The target was a WGR domain-containing protein from Fructobacillus, possibly a single domain of it: MANEADIRAIVQTIEPLFKKLHNTLYEIILVDIEKKQTINVFFEWGRIGHATISRQVKAVSYRSEQEKASFLKALKAKTPLPISWQ

The starting binder was a 118-residue nanobody: QVQLVEYGGGSVQAGGYLRLSCVASGSIDSLYYLGWYRQAPGKERELVASITSWGDIYYADSVKGRFTISRDNAKNTVYLQMNSLKPEDTAVYYCAAVPSRRLNKLYWGQGTQVTVSS

Backbone model:
């Protein structure tokens, strides 16, 4: 089951970093640490042709693959940003 | 490898219109950024319009209100509708794309000539 507080925290943390500059690419990166049943959530951005900056914005625990899928679905519903697994 | 091919260039009188298209092919994960650039003789290449995978659109001030960028993700195609063309719009127009976040680098088409005569 998606944790509404986790989604809110992610979106709120990203908001001041997401400047929407036209020469800059933005993306959310998810890293699944299966041994800990934890998804590390990163916000990444960088000017085209320049190095990418990465900030971890949240670590989200899950109890099952179903909860992980629900989290991804809920996150996608709250942001237009591209989301990729790493 | 990613290949970009522009279509739709040509000659037109001032006040006229043209529609450019650019088809991307090859090893494409996602088209994070699609843009139209132009280069007139003796000038540097400049960004005309761009569209991102999340729907953000940019226009240079010199074309705002006259040009419209759009994309068709099913066809890996970006378009530039150019209305109310002026002689100052004469240039080679290039399609550009960022097809992979890892490289964060523009890939370019070979360009198509647009000539606007008074």
């Amino acid at each position: 089951m998606a944790n509404e507080a986790d989604i809110r925290a992610i979106v709120q943390t990203i908001e001041p970093l997401f400047k929407k500059l036209h020469n800059t690419l933005y993306e959310i990166i998810l890293v699944d640490i299966e041994k800990k049943q934890t998804i590390n959530v990163f916000f990444e951005w960088g000017r085209i042709g320049h190095a990418t900056i990465s900030r971890q914005v949240k670590a989200v625990s899950y109890r099952s693959e179903q909860e992980k899928a629900s989290f991804l679905k809920a996150l996608k519903a709250k942001t237009p940003l591209p989301i990729s697994w790493q | 490898q990613v290949q970009l091919v522009e279509y739709g260039g040509g000659s037109v009188q001032a006040g006229g219109y043209l529609r450019l298209s650019c088809v991307a092919s090859g090893s494409i994960d996602s088209l994070y950024y699609l843009g139209w650039y132009r280069q007139a003789p003796g000038k540097e290449r400049e960004l005309v319009a761009s569209i991102t995978s999340w729907g953000d659109i940019y226009y240079a001030d010199s074309v705002k209100g006259r040009f419209t960028i759009s994309r068709d993700n099913a066809k890996n195609t970006v378009y530039l509708q150019m209305n109310s063309l002026k002689p100052e719009d004469t240039a080679v127009y290039y399609c550009a794309a960022v097809p992979s976040r890892r490289l964060n680098k523009l890939y370019w088409g070979q360009g198509t000539q647009v000539t606007v005569s008074s």

The site combined target strand residues Leu25, Tyr26 and Glu27 with loops carrying His22, Arg47 to His50, Pro80 and Pro82. It thus offered nonpolar side chains alongside polar groups and backbone available for hydrogen bonding. All three of the nanobody's binding loops, CDR1, CDR2 and CDR3, reached it. Residues are numbered sequentially along each chain, not by an antibody scheme. All structures and effects on binding came from computational prediction of the interface, not from measurement.

## Round 1: Tyr33Asp, Arg101His and Asn104Pro

In the starting binder, Tyr33 of CDR1 lay against target Leu25 and Ile48, and Arg101 of CDR3 against target Glu27. Binder Asn104, also in CDR3, touched target Ile48 and hydrogen-bonded to the backbone of target Arg47, Gly49 and His50.

The triple mutant scored below the starting design and could not be placed reliably on the target. A carboxylate beside nonpolar residues or a proline constraining CDR3 might have been responsible, but the mutations were not separated.

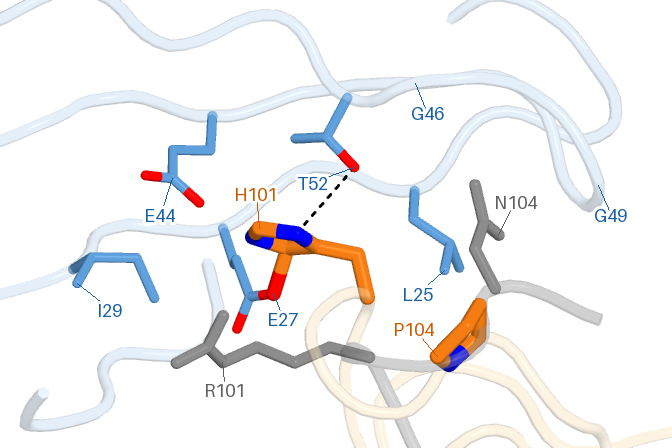
Arg101His and Asn104Pro near target Leu25, Glu27 and Gly49, with old side chains gray, new ones orange and target residues blue. The close-ups each come from a single predicted structure, whose polar contacts are dashed; the text follows the consensus of the predictions, so the two can differ.

## Round 2: Arg101Gln and Asn104Tyr

These CDR3 mutations again replaced the arginine beside target Glu27 and the asparagine bonded to the target's Arg47 to His50 loop. The variant scored below the starting design, with no dependable binding geometry. Losing the positive charge near the glutamate, or crowding binder position 104 with a ring, could have contributed.

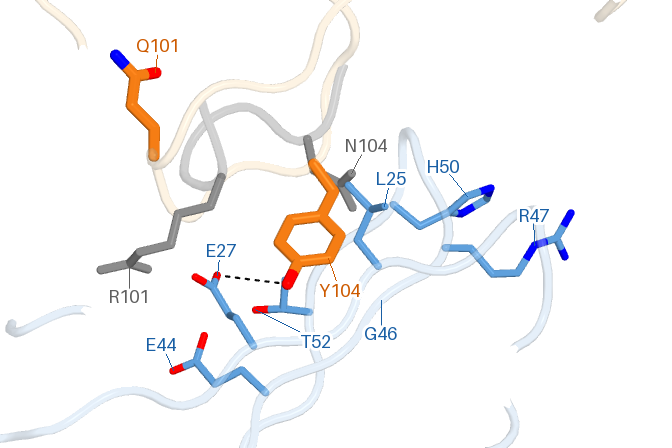
Asn104Tyr and Arg101Gln with target Leu25, Glu27, Arg47 and His50.

## Round 3: Ser100Thr

Binder Ser100, in CDR3, had no persistent contact with the target. With threonine there, the design scored about level with the start, which remained the running best. The extra methyl group found no steady partner, and binder Trp54 lost contact with target Pro82.

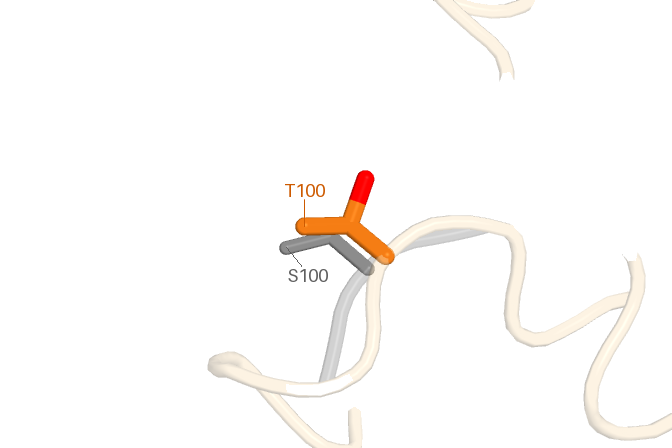
Ser100Thr, with no target residue near enough to be drawn.

## Round 4: Ser53Ile and Tyr58Asn

In the binder's CDR2, Ser53 only grazed target Pro82, while Tyr58 rested against target His22. The double mutant scored far above the starting design and became the running best.

Binder Ile53 now packed against the proline, and Asn58 added a hydrogen bond to the histidine while staying in contact with it. Elsewhere, binder Tyr32 gained target Leu25 and binder Asp56 gained target His22, whereas binder Tyr33 and Trp54 left target Leu25 and Pro82, respectively. A nonpolar side chain plausibly suited the proline ring, and an amide the polar imidazole, though neither mutation could be credited alone.

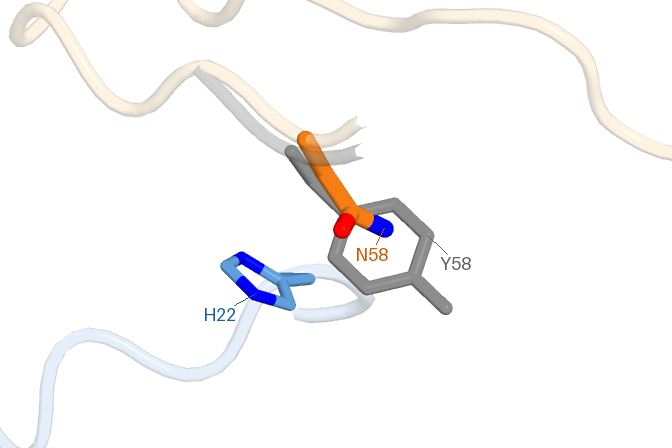
Tyr58Asn beside target His22.

## Round 5: Tyr32Met, Ile53Leu and Leu106Pro

Binder Tyr32, in CDR1, contacted target Leu25 and Pro82 and hydrogen-bonded to target Glu27. Binder Ile53 met the same proline, and Leu106 of CDR3 met target Ile48.

Together the mutations scored far below the running best, and the predicted placement became uncertain. Proline may have distorted CDR3, or leucine may have fitted the target less snugly than its isomer; the individual effects were unresolved.

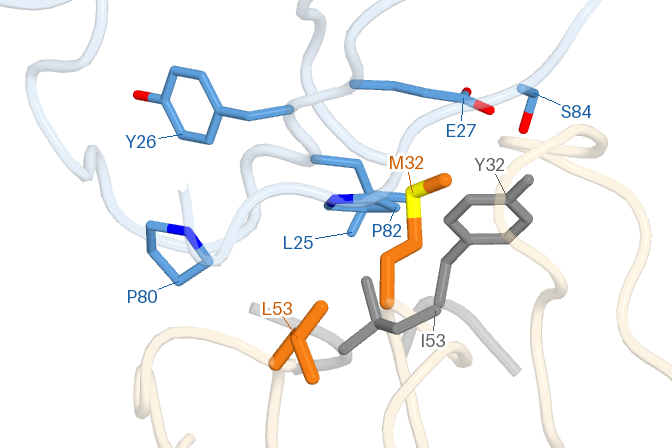
Tyr32Met and Ile53Leu with target Leu25, Glu27, Pro80 and Pro82.

## Round 6: Tyr32Asn, Tyr33Glu and Trp54Tyr

The two CDR1 tyrosines together covered target Leu25, Glu27, Ile48 and Pro82. Trp54 of CDR2 sat among target Phe18, Tyr26, Pro80 and Leu81.

This combination scored far below the running best and gave no well-defined complex. An amide and a carboxylate in CDR1 were probably poor partners for the nonpolar surface around target Leu25, although the CDR2 mutation's share was unknown.

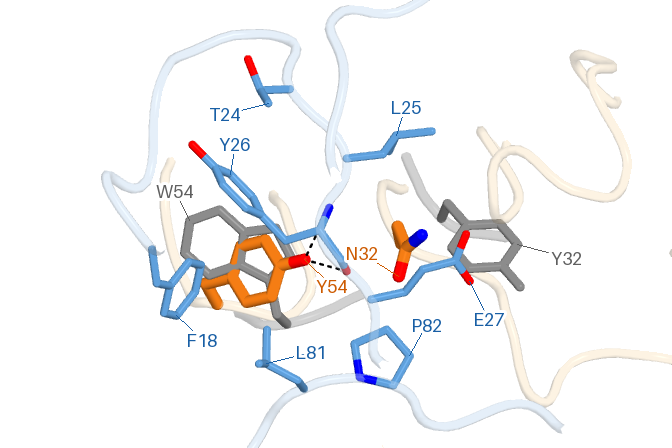
Trp54Tyr and Tyr32Asn with target Phe18, Leu25, Tyr26 and Glu27.

## Round 7: Tyr32Phe, Tyr33Ala and Lys105Phe

In CDR1, these mutations removed the hydroxyl from Tyr32, a hydrogen-bond partner of target Glu27, and the ring from Tyr33, which touched target Ile48. Lys105 of CDR3 had only brushed target Ile48 and Gly49.

The result scored far below the running best, without a reliable orientation on the target. Alanine may have left the isoleucine poorly covered, but either new phenylalanine could also have mattered.

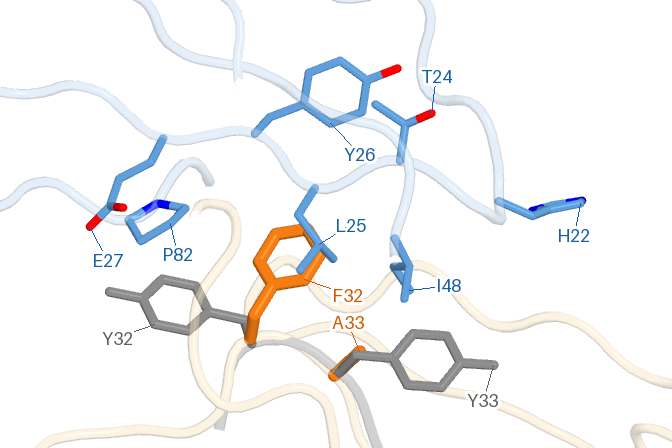
Tyr32Phe and Tyr33Ala laid onto the earlier design's pose, with target Leu25, Glu27 and Ile48.

## Round 8: Ser100Thr

This CDR3 mutation was now made in the binder carrying Ile53 and Asn58, where Ser100 still lacked a steady target contact. It scored far below the running best, and the nanobody's position was no longer predicted with confidence. The contacts did not explain the drop.

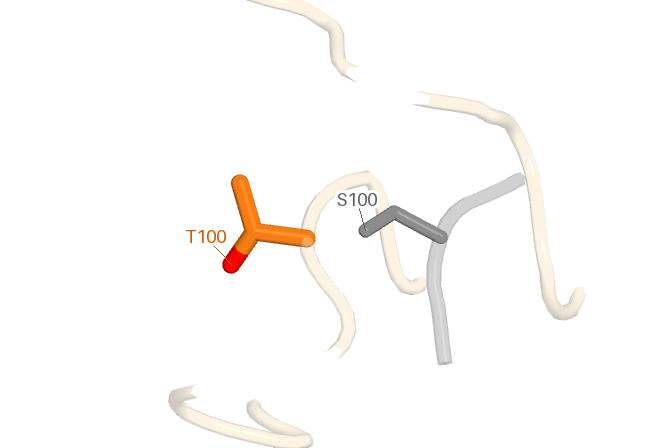
Ser100Thr, with no target residue within drawing distance.

## Round 9: Trp54Tyr and Ser100Thr

Binder Trp54, lodged against target Phe18, Tyr26, Pro80 and Leu81, was changed along with the binder's noncontacting Ser100. The pair scored far below the running best and yielded no trustworthy pose. Because Ser100Thr alone had caused a large drop in this background, the result said little about Trp54Tyr.

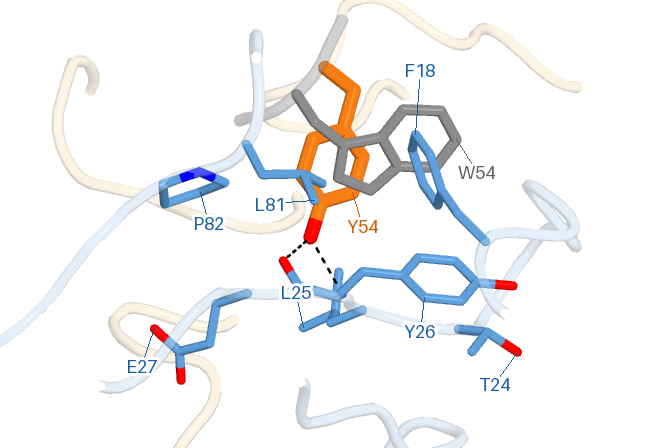
Trp54Tyr among target Phe18, Tyr26, Leu81 and Pro82.

## Round 10: Tyr32Ile, Trp54Tyr and Asn104Ser

One residue changed in each CDR. Binder Tyr32 had touched target Leu25, Glu27 and Pro82; binder Trp54 had occupied the patch around target Phe18 and Tyr26; and binder Asn104 had bonded to the backbone of the target's Arg47 to His50 loop. The variant scored above the running best, and all three mutations were carried forward.

The pose shifted. Binder Tyr54 kept the tryptophan's partners, added target Pro82 and hydrogen-bonded to the backbone of target Tyr26. Binder Ile32 preserved the old packing without the hydrogen bond to target Glu27, while binder Ser104 only skimmed target Gly49 to Thr52. Binder Arg101 left target Leu25, gaining target Ser84 and a backbone hydrogen bond to target Glu27. Binder Tyr33 regained target Leu25, and binder Asp56 and Val98 lost their packing with target His22 and Ile48, respectively.

Tyrosine's pairing of a ring with a hydroxyl may have suited a nonpolar patch edged by backbone, with the smaller residues allowing the shift. No mutation's contribution was isolated.

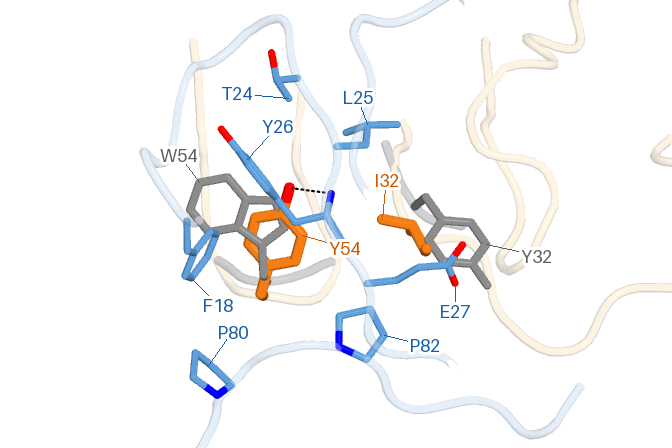
Trp54Tyr and Tyr32Ile with target Phe18, Leu25, Tyr26, Glu27 and Pro82.

## Round 11: Ser100Thr

In the shifted pose, binder Ser100 made glancing contact with target Glu27 and Ser84. The threonine variant scored above the running best and replaced it.

Binder Thr100 packed against target Pro82, probably because its added methyl group now had a nonpolar surface within reach. The same mutation had therefore been neutral, strongly unfavorable and favorable in different backgrounds.

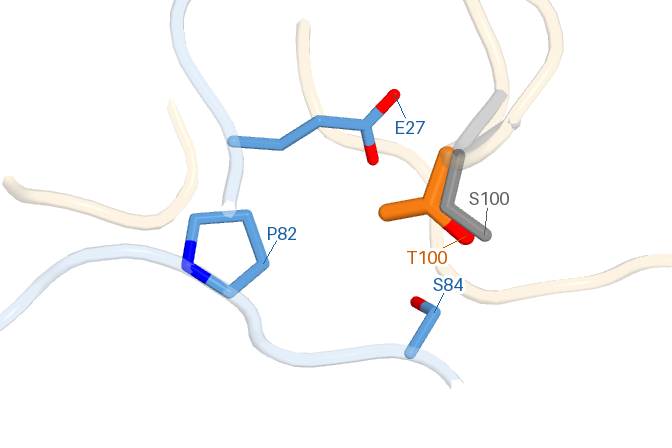
Ser100Thr with target Glu27, Pro82 and Ser84.

## Round 12: Tyr33Ile and Ser104Val

Binder Tyr33 spanned target Leu25 and Ile48, and binder Ser104 lay lightly against target Gly49 to Thr52. With both replaced by beta-branched residues, the design scored far below the running best. No convincing complex emerged. Nonpolar character alone may not have substituted for the tyrosine's flat ring, or valine may have fitted poorly beside the target loop.

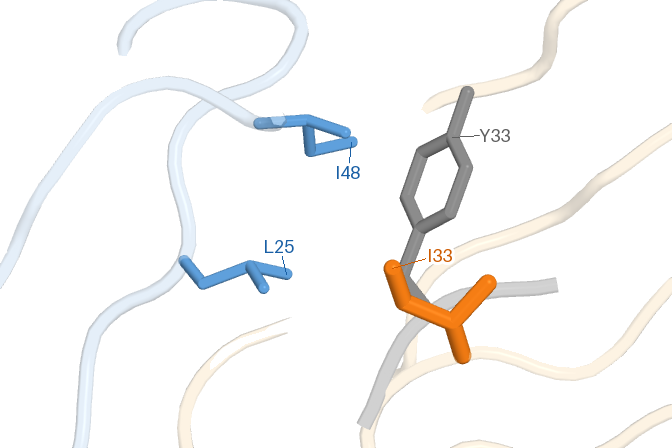
Tyr33Ile with target Leu25 and Ile48.

## Round 13: Tyr54Ile

Binder Tyr54 contacted target Phe18, Tyr26 and Pro80 to Pro82, and by now hydrogen-bonded to the backbone of target Thr24 and Tyr26. Isoleucine in its place scored far below the running best.

The new side chain scarcely reached target Pro80 and Pro82. Binder Asp56 and Asn58 also lost their interactions with target His22, as did binder Thr100 with target Pro82. This single mutation suggested that the tyrosine's reach and hydrogen bonding held neighboring parts of the interface in position.

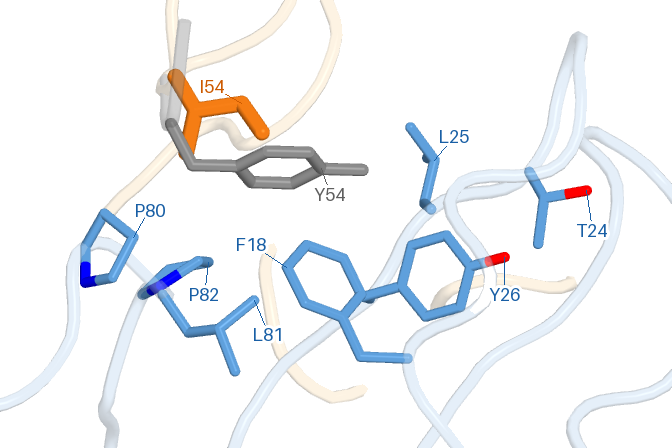
Tyr54Ile among target Phe18, Thr24, Tyr26, Pro80 and Pro82.

## Round 14: Thr52Asp

The binder's Thr52, in CDR2, made only marginal contact with target Leu25. The mutant scored far below the running best.

The aspartate found no lasting partner. Binder Tyr54 lost target Phe18 and its bond to the target's Thr24 backbone, and binder Asp56 lost its hydrogen bond to target His22. A negative charge near the leucine may have unsettled CDR2.

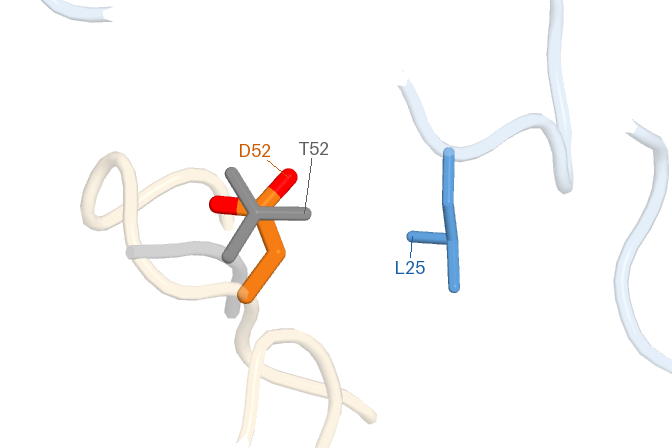
Thr52Asp beside target Leu25.

## Round 15: Ser104Tyr

This CDR3 mutation put a large ring where serine had just brushed target Gly49 to Thr52. It scored far below the running best.

Binder Tyr104 nevertheless packed against target Leu25, Glu27, Trp45, Gly46 and Thr52, hydrogen-bonded to the glutamate and paired backbone to backbone with target Gly49. Meanwhile, binder Leu103 lost target Leu25, Glu27 and Trp45. The tyrosine apparently displaced its neighbor, so its new contacts may have come at the cost of a better arrangement.

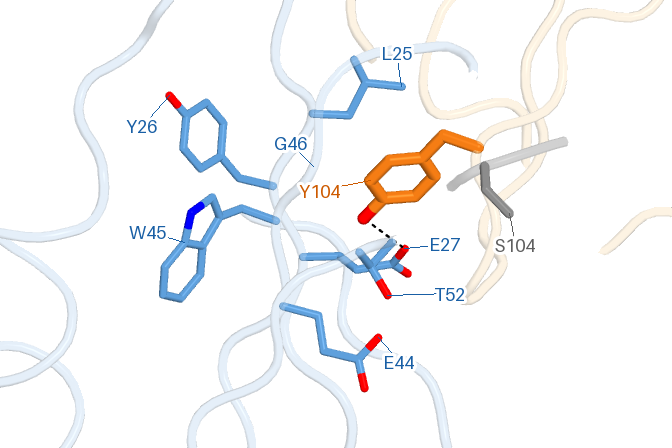
Ser104Tyr with target Leu25, Glu27, Trp45, Gly46 and Thr52.

## Round 16: Val98Pro and Ser104Asp

Within CDR3, Val98 rested on target Leu25 and Ser104 bordered target Gly49 to Thr52. The double mutant scored far below the running best, leaving the binding mode unresolved. Proline could have altered the path of CDR3, and aspartate could have been costly to shield from water, but the two effects were not distinguished.

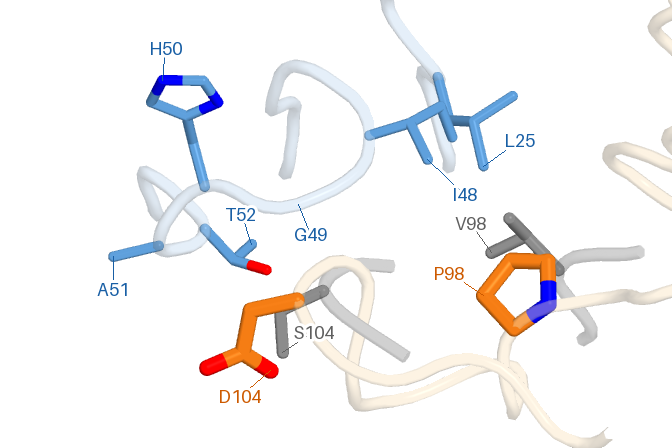
Ser104Asp and Val98Pro with target Leu25 and Ile48 to Thr52.

## Round 17: Asp56Asn

Asp56 of CDR2 hydrogen-bonded to target His22. Its neutral counterpart, similar in size, scored far below the running best.

Binder Asn56 held no steady contact, binder Asn58 lost its packing with the histidine, and binder Tyr54 lost target Phe18. The carboxylate was probably the better hydrogen-bond acceptor, particularly if the histidine was protonated.

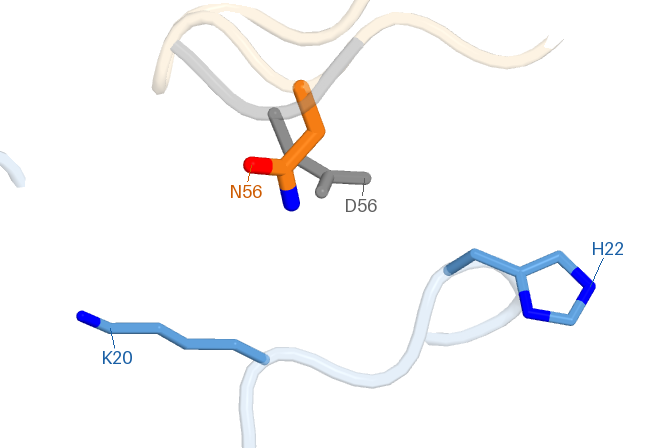
Asp56Asn with target Lys20 and His22.

## Round 18: Ile32Ala, Tyr54Leu and Ser104Gly

Three binder side chains were made smaller: Ile32 on target Leu25 and Pro82, Tyr54 in the patch around target Phe18 and Tyr26, and Ser104 beside target Gly49 to Thr52. The design scored far below the running best.

Binder Ala32 and Gly104 made only faint contacts, and Leu54 retained just target Pro80 and Leu81, without hydrogen bonds. Binder Leu103 exchanged target Trp45 for Tyr26, binder Asp56 lost its bond to target His22, and binder Thr100 left target Pro82. The losses resembled those of Tyr54Ile, making the missing tyrosine a likely contributor, though not necessarily the only one.

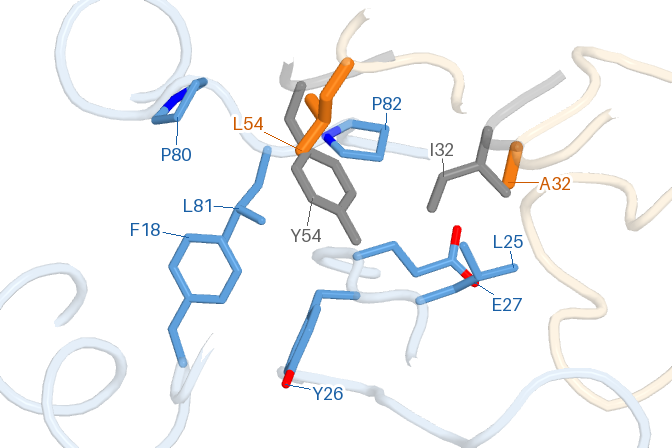
Tyr54Leu and Ile32Ala with target Phe18, Leu25, Tyr26 and Pro80 to Pro82.

## The resulting design and the target's preferences

The best design overall came from round 11. It carried Tyr32Ile, Ser53Ile, Trp54Tyr, Tyr58Asn, Ser100Thr and Asn104Ser, scored far above the start and had a confidently predicted interface.

Its sequence was: QVQLVEYGGGSVQAGGYLRLSCVASGSIDSLIYLGWYRQAPGKERELVASITIYGDINYADSVKGRFTISRDNAKNTVYLQMNSLKPEDTAVYYCAAVPTRRLSKLYWGQGTQVTVSS

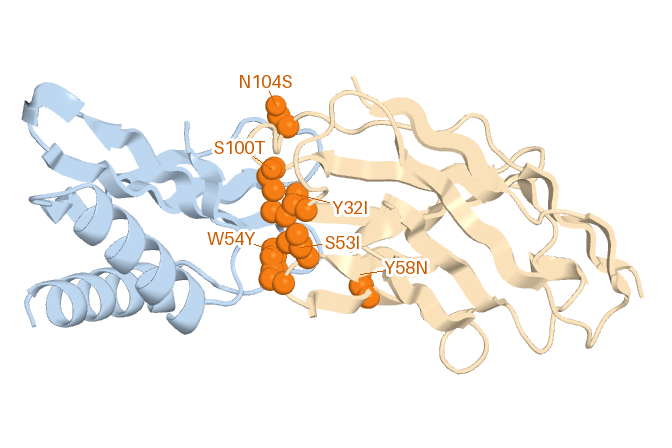
The whole final complex, with the target pale blue, the binder pale orange and side chains that differ from the start as orange spheres.

The predictions favored nonpolar coverage of target Leu25, Ile48 and Pro82, supplied by binder Ile32, Tyr33, Ile53, Val98, Thr100, Leu103 and Leu106. At binder position 54 they favored tyrosine, which both packed around target Phe18 and Tyr26 and bonded to the target backbone. Target His22 was best served by aspartate at binder position 56, accompanied by Asn58. Binder Arg101 extended the modelled interface to target Glu27, Ser84 and Trp85, while a small serine at binder position 104 appeared to leave room for Leu103. Threonine at binder position 100 helped only after the pose had shifted.

Single mutations argued against an aliphatic replacement for binder Tyr54, neutralizing Asp56, an acid at position 52 and a bulky ring at position 104. Replacing binder Tyr33 or adding proline to CDR3 was also consistently disfavored by the predictions, though both were tested only alongside other mutations.